# Editing a minibinder against primosomal replication protein N

The target is primosomal replication protein N from Neisseriales.

Target sequence: MQNQLVLTAAVEREDALRYTPAGLPVLEMWLRHQSRQREAGFERDVGCEVQALLIGEAARKLSGSLAGKMVTVSGFLSQRSLRNPRLVLHIEHVEFVKG

Starting binder sequence: SNQKKYEETVADKNRNAEKARKHLEEMVENGDSLEDVRSAFLYGDEDLYMPVPAKSELTDEQMAKLRALLKEKVAELRAVLERKENQ

Co-folded model of the target and the binder:
Amino acid sequence: MQNQLVLTAAVEREDALRYTPAGLPVLEMWLRHQSRQREAGFERDVGCEVQALLIGEAARKLSGSLAGKMVTVSGFLSQRSLRNPRLVLHIEHVEFVKG
Amino acid sequence: SNQKKYEETVADKNRNAEKARKHLEEMVENGDSLEDVRSAFLYGDEDLYMPVPAKSELTDEQMAKLRALLKEKVAELRAVLERKENQ
Repeated sequence: MQNQLVLTAAVEREDALRYTPAGLPVLEMWLRHQSRQREAGFERDVGCEVQALLIGEAARKLSGSLAGKMVTVSGFLSQRSLRNPRLVLHIEHVEFVKG
Repeated sequence: SNQKKYEETVADKNRNAEKARKHLEEMVENGDSLEDVRSAFLYGDEDLYMPVPAKSELTDEQMAKLRALLKEKVAELRAVLERKENQ
């Protein structure tokens, strides 16, 4: 069953690297997106902030290098936790955008 | 100083590992499913994450000791999950 989001955004904030109870590295960040979109025949400005997690070896490799960068990310949406329904983007791929 | 930052980081790791242990044990006591306990162990949330210090603030020896401490705490937390798996 499909669950995929692709977003180009600025990394507005990058938290310090942390580890899950299982010892997986975790990098949490805030992505700010701005674009113009066409909806129902009209153009409008669209902006949002998305909380994202990068878990695994990529988090260790990228830690300290994302803040202030423009990226295109892809991944899936999930609840923050079992009891917290706030959405978080789980990043599977990160590509830096040449400015 | 490097030594003070190291000691604070050790204390933070111990505190957050204890929070994670209590959370996982409470999930077991509350009868949460094995799948939910395993997910909390593997992926965590903001209450279960163990911090890492900035590399520029610590010596290589201190960083090695912190990596060893992390491994120790992960093993302790895995034991909570294994207890649930054996019920």

All structures and changes in binding described here are predicted, not measured.

## Round 1: F41L

F41L reduces predicted binding. In helix 2 of the binder, F41 rests against target P21 and A22 and shares a backbone hydrogen bond with A22. The leucine variant cannot be placed reliably on the target, suggesting that the broad aromatic ring helps seat this segment. The starting design remains the current lead.

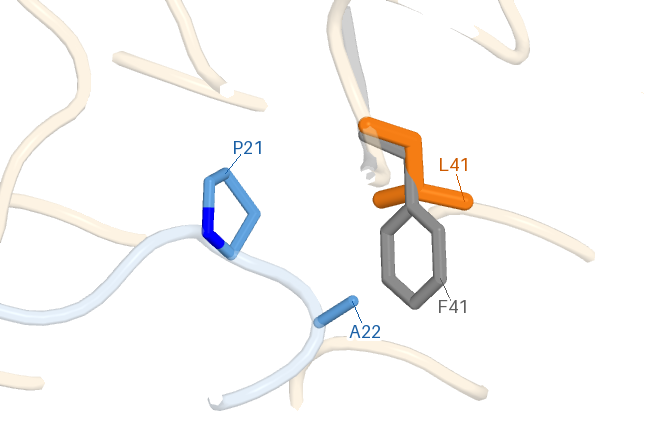
F41L beside target P21 and A22, with the old side chain gray, the new one orange and target residues blue. In every panel, a dashed line is a polar contact in that particular model; the description keeps to bonds found in a majority of the models.

## Round 2: Y49W

Y49W is expected to enhance affinity and is carried forward. The binder's loop tyrosine lies against target R18, Y19, T20 and V26. Tryptophan keeps these partners and reaches L53, so wider nonpolar coverage may explain the gain. Elsewhere, binder A20 meets target P21 and binder D45 forms a salt bridge with target R80, while some packing by binder D36, D45 and L48 is lost.

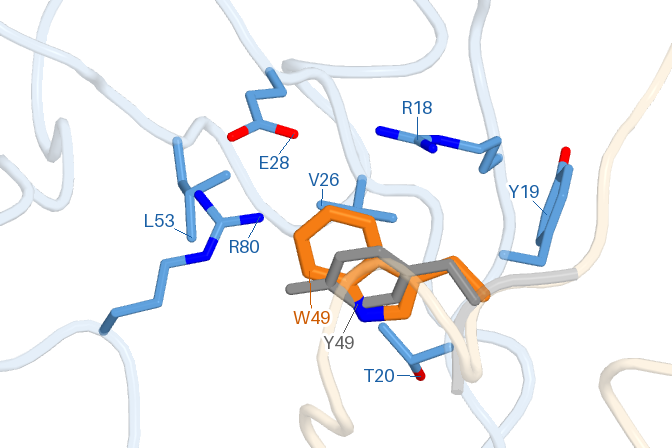
Y49W among target R18, Y19, T20, V26 and L53.

## Round 3: E46M

E46M is predicted to be deleterious and is dropped. The binder's loop glutamate sits near the like charge of target E28, but also forms a salt bridge with target R80. Methionine removes both interactions and simply leans on R80. The lost attraction apparently outweighs the relief from repulsion.

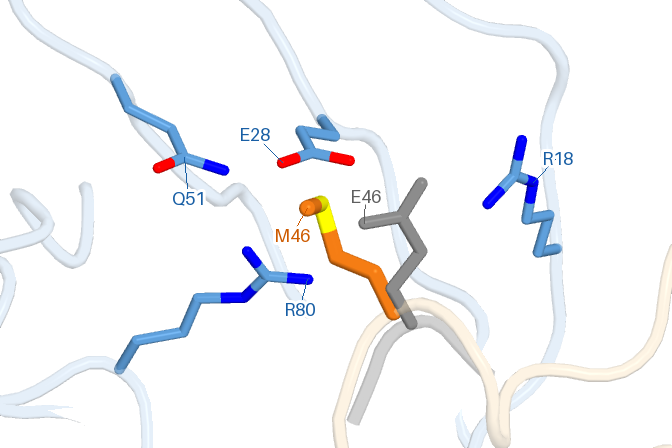
E46M with target R18, E28, Q51 and R80.

## Round 4: F41W, E46Y and V52Y

Together, F41W, E46Y and V52Y greatly reduce predicted binding, and none is kept. The original residues contact target P21 and A22, R80, and Y19, respectively. Three larger aromatics could crowd the interface, but no dependable complex emerges and their effects cannot be separated.

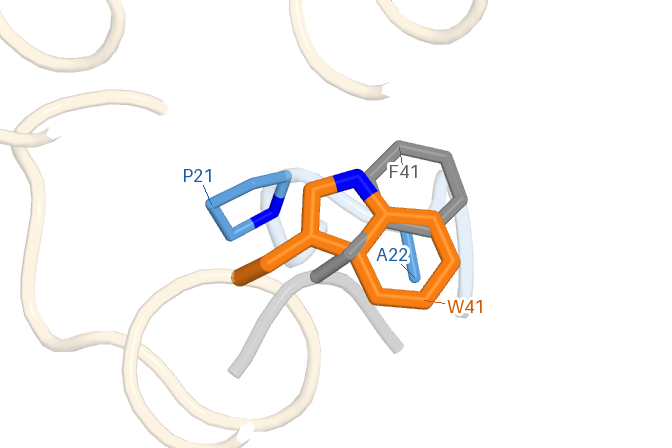
F41W next to target P21 and A22.

## Round 5: V74F

The V74F variant is expected to be a much weaker binder and is set aside. Valine in helix 3 fits against target A22, whereas phenylalanine meets target Y19 and G23. Binder D45 loses its salt bridge to target R80, and binder W49 parts from target Y19, as though the added bulk disturbs the neighboring fit.

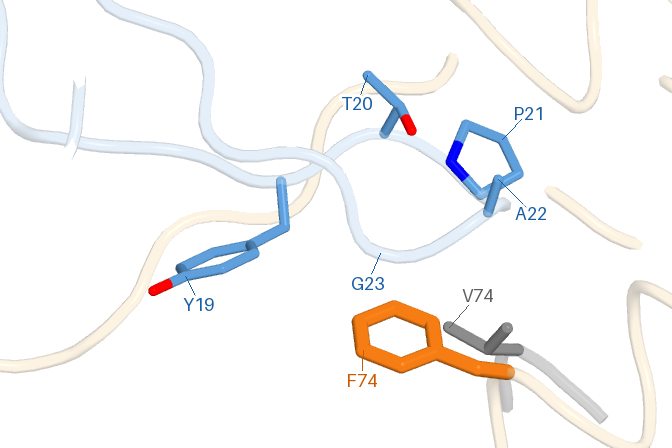
V74F along target Y19 through G23.

## Round 6: V52A

V52A improves predicted binding and joins Y49W in the current lead. Alanine preserves this loop position's contact with target Y19 and adds a backbone hydrogen bond to target L17. The smaller side chain probably lets the main chains approach more closely. The gain comes despite binder Y43 losing contact with target I55.

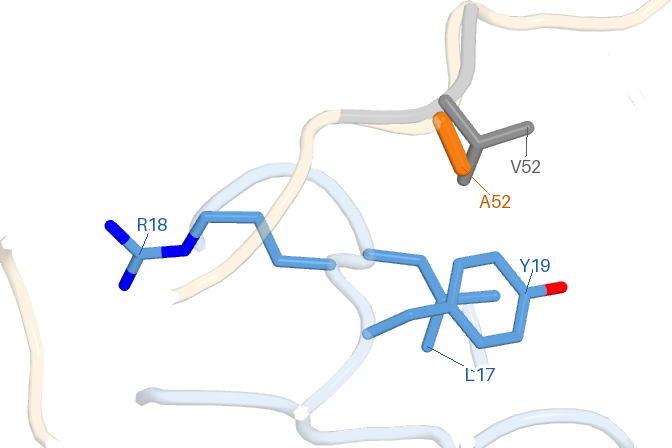
V52A beside target L17, R18 and Y19.

## Round 7: F41L

On the updated lead, F41L sharply reduces predicted binding and is rejected. Replacing the ring that covers target P21 and A22 again leaves the binding mode uncertain. The edits adopted since round 1 do not appear to compensate.

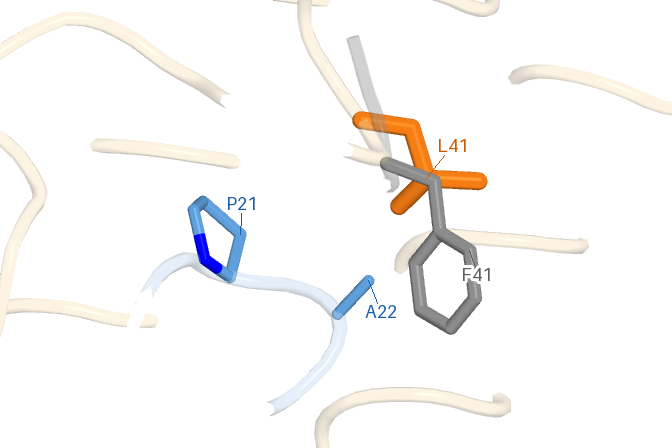
F41L with target P21 and A22.

## Round 8: F41L, L48M and W49Y

The combination of F41L, L48M and W49Y is predicted to be strongly deleterious, so the current lead stands. Beforehand, binder L48 only grazes target Y19 and P21, while binder F41 and W49 pack against the target. The variant has no reliable placement. F41L is a plausible cause, given its behavior alone, but this round does not isolate it.

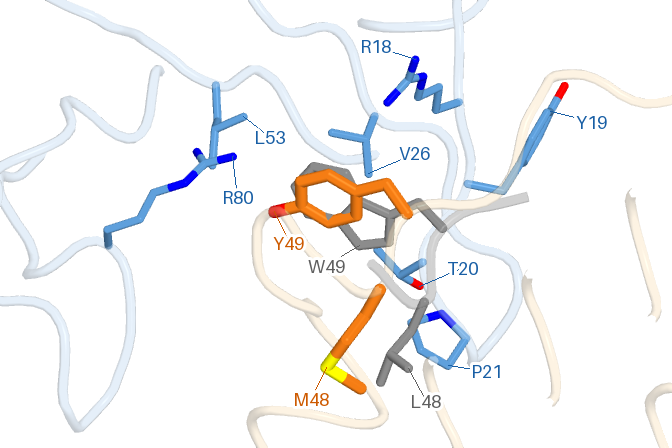
W49Y and L48M near target R18 through P21, V26 and L53.

## Round 9: H23E, L48M and W49Y

With H23E, L48M and W49Y, the design is expected to be a stronger binder and becomes the current lead. In helix 1, H23 has no lasting partner, whereas glutamate forms a salt bridge with target R83. The flexible M48 settles against target P21. Binder Y49 retains target R18, T20 and V26 but gives up Y19 and L53. In addition, binder D45 hydrogen-bonds to target S81, and binder Y43 regains target I55.

Charge pairing and closer packing may both contribute, though no single edit can be credited. The two edits shared with round 8 are evidently acceptable alongside F41 and E23.

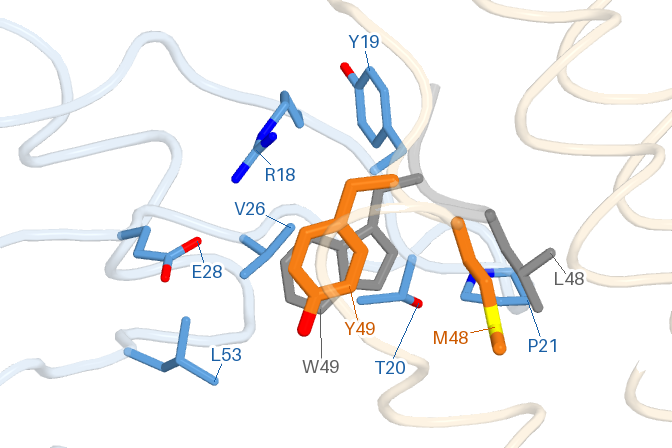
W49Y and L48M among target R18 through P21, V26, E28 and L53.

## Round 10: E23M, L42F and A52K

E23M, L42F and A52K together are expected to reduce affinity greatly and are discarded. Methionine cannot keep the salt bridge to target R83, and lysine loses the backbone bond to target L17. Binder F42 preserves a backbone hydrogen bond to target T20 and adds contact with A22, but the whole binder shifts, separating its L70 from target Y19. Any of these changes could contribute.

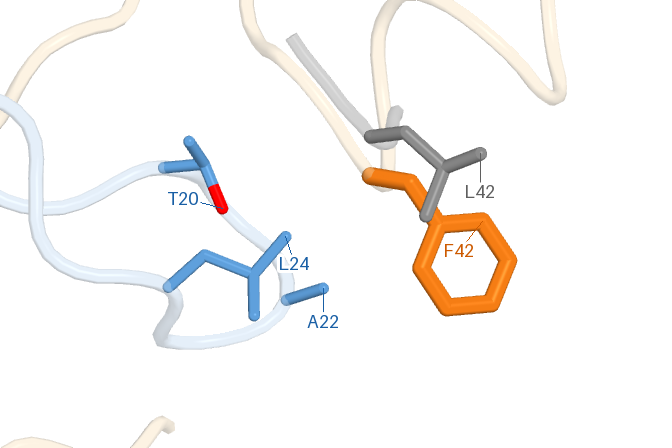
L42F beside target T20, A22 and L24.

## Round 11: Y49F

Predicted binding is reduced by Y49F, so tyrosine stays. Both rings lie against target R18, T20 and V26, and the contacts do not explain the difference. Tyrosine and tryptophan each carry a polar group that phenylalanine lacks, which may suit this partly polar patch.

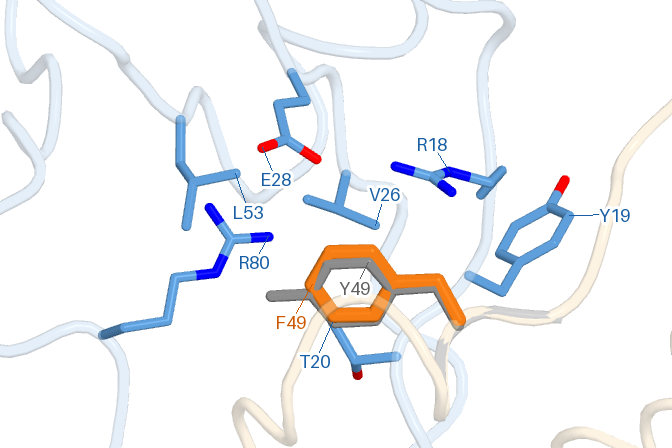
Y49F amid target residues including R18, T20 and V26.

## Round 12: V74M

V74M is predicted to be highly deleterious and is not adopted. Valine's contact with target A22 gives way to an uncertain binding arrangement. Since both flexible methionine and rigid phenylalanine fare poorly, the site probably has room only for a compact side chain.

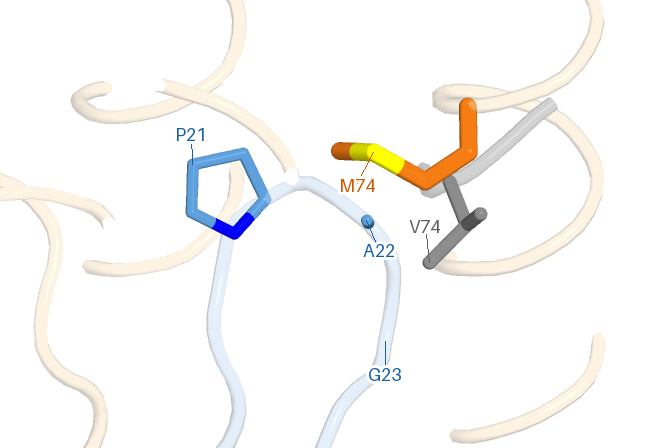
V74M overlaid on the current lead's pose, near target P21, A22 and G23.

## Round 13: K13L, N14D and M48L

The variant carrying K13L, N14D and M48L is expected to be a weaker binder, leaving the current lead in place. Binder positions 13 and 14, in helix 1, make no persistent target contact before or after. Leucine at 48 only brushes target Y19 and P21, and the salt bridge from binder E23 to target R83 disappears. Looser packing or an indirect effect through helix 1 could be responsible.

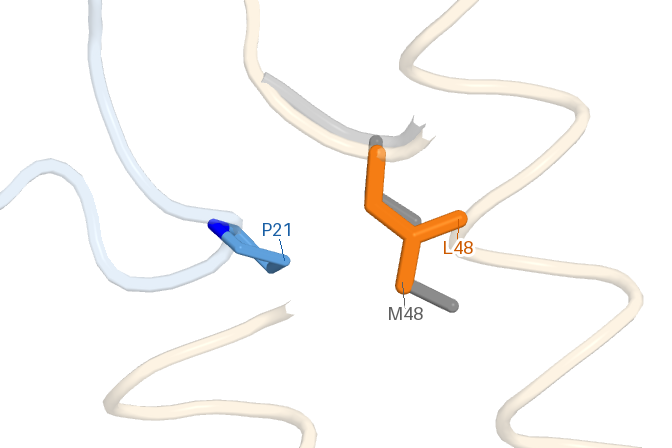
M48L beside target P21.

## Round 14: P51T

P51T greatly reduces predicted binding and is dropped. The binder's proline merely skims target L17, R18 and Y19, yet the threonine variant yields no trustworthy complex. Proline's restricted backbone may hold the loop in shape, aligning binder M50 and A52 for their main-chain hydrogen bonds.

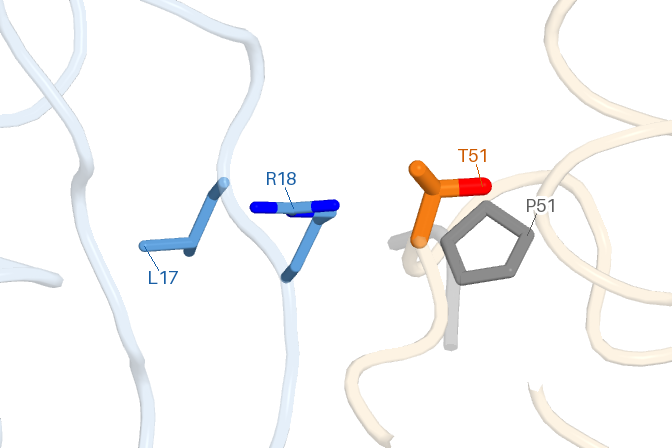
P51T near target L17 and R18.

## Round 15: E23F, Y49F and A52S

Combining E23F, Y49F and A52S is expected to reduce affinity severely, and the current lead is retained. The edits remove the charge that pairs with target R83, strip the hydroxyl from the ring on target R18, and put a polar side chain beside target Y19. Y49F is already unfavorable alone, but the modelled complex is too uncertain to apportion the loss.

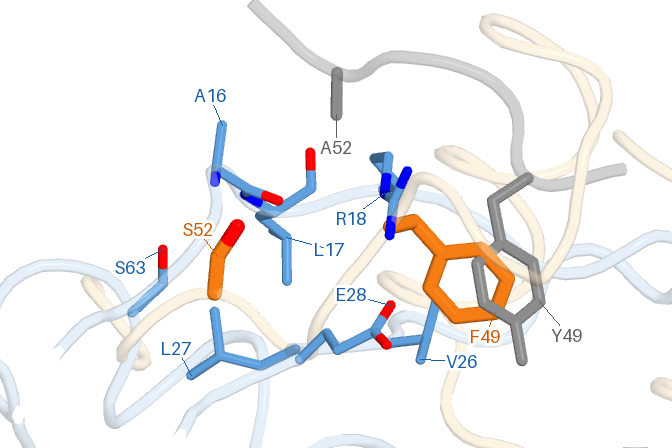
Y49F and A52S overlaid on the current lead's pose, near target L17, R18, V26 and E28.

## Round 16: F41L

In this background, F41L is predicted to be strongly deleterious and is rejected. Without the phenyl ring on target P21 and A22, the binder again lacks a well-defined position. Aromatic faces often stack favorably on proline, an interaction leucine cannot reproduce.

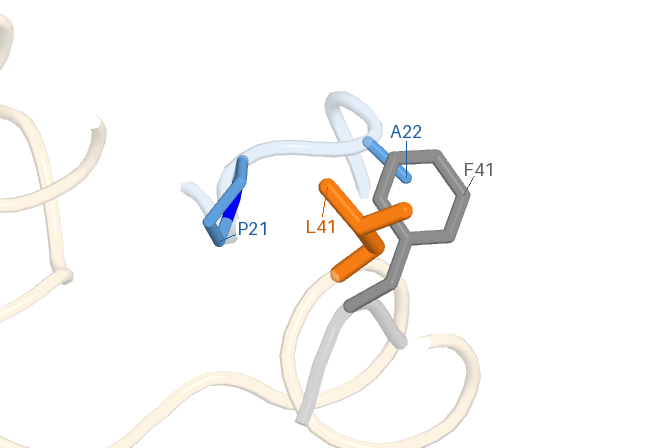
F41L alongside target P21 and A22.

## Round 17: Y43F

The Y43F variant is expected to be a far weaker binder and is not kept. Tyrosine in helix 2 contacts target I55, and removing its hydroxyl leaves no credible docking arrangement. That contact does not explain the loss, since phenylalanine could offer similar packing.

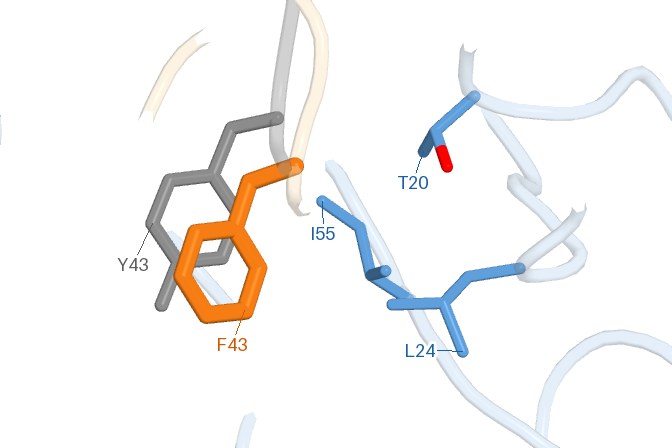
Y43F with target T20, L24 and I55.

## Round 18: A40E

A40E leaves predicted binding essentially unchanged and is not carried forward. Either side chain at this helix 2 position makes only glancing contact with target P21. Binder Y43 loses its packing against target I55 at no evident cost.

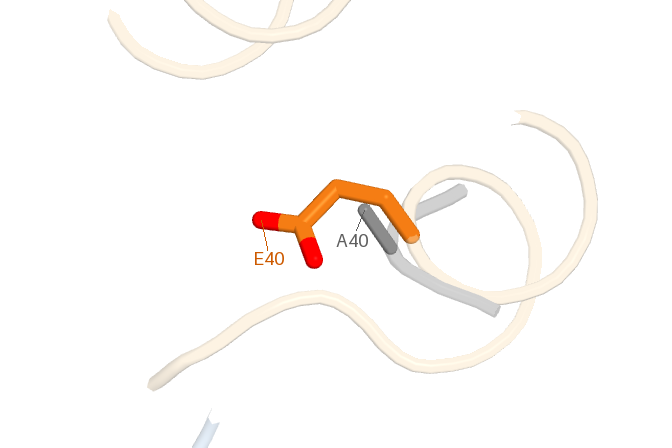
A40E, with no target residue close enough to be drawn.

## The resulting design

The best design is that of round 9, expected to be a much stronger binder than the start and modelled with a confident interface. It carries H23E, L48M and V52A, with position 49 back at tyrosine.

Final sequence: SNQKKYEETVADKNRNAEKARKELEEMVENGDSLEDVRSAFLYGDEDMYMPAPAKSELTDEQMAKLRALLKEKVAELRAVLERKENQ

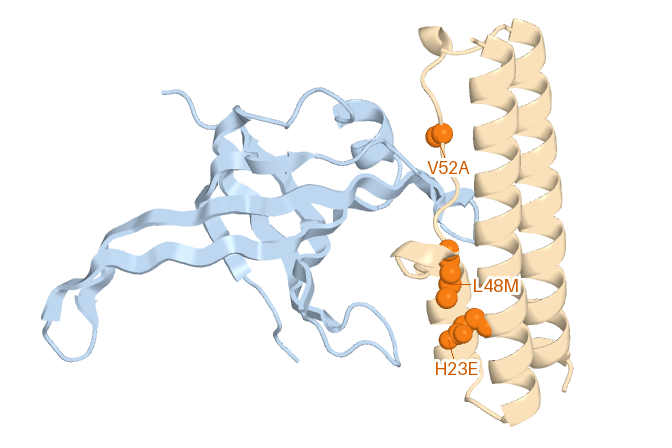
The final complex, with the target pale blue, the binder pale orange and side chains that differ from the start as orange spheres.

## What this target wants from a binder

The predictions favor a nonpolar cradle around target P21 and A22, built from binder A20, F41, M48, M50, V74 and L77. Phenylalanine is preferred at 41 and compact valine at 74. Methionine at 48 is supported only in combination with other edits.

Along target L17 to Y19, they favor backbone hydrogen bonds from binder M50 and a small A52, with proline between them. Binder position 49 suits tyrosine or tryptophan over target R18, T20 and V26, and position 43 suits tyrosine. Acidic binder residues at 23, 45 and 46 complement the target loop bearing R80 and R83.

The binder changes to avoid, by these predictions, are leucine at 41, added bulk at 74, methionine at 46, threonine at 51, and phenylalanine in place of either Y43 or Y49.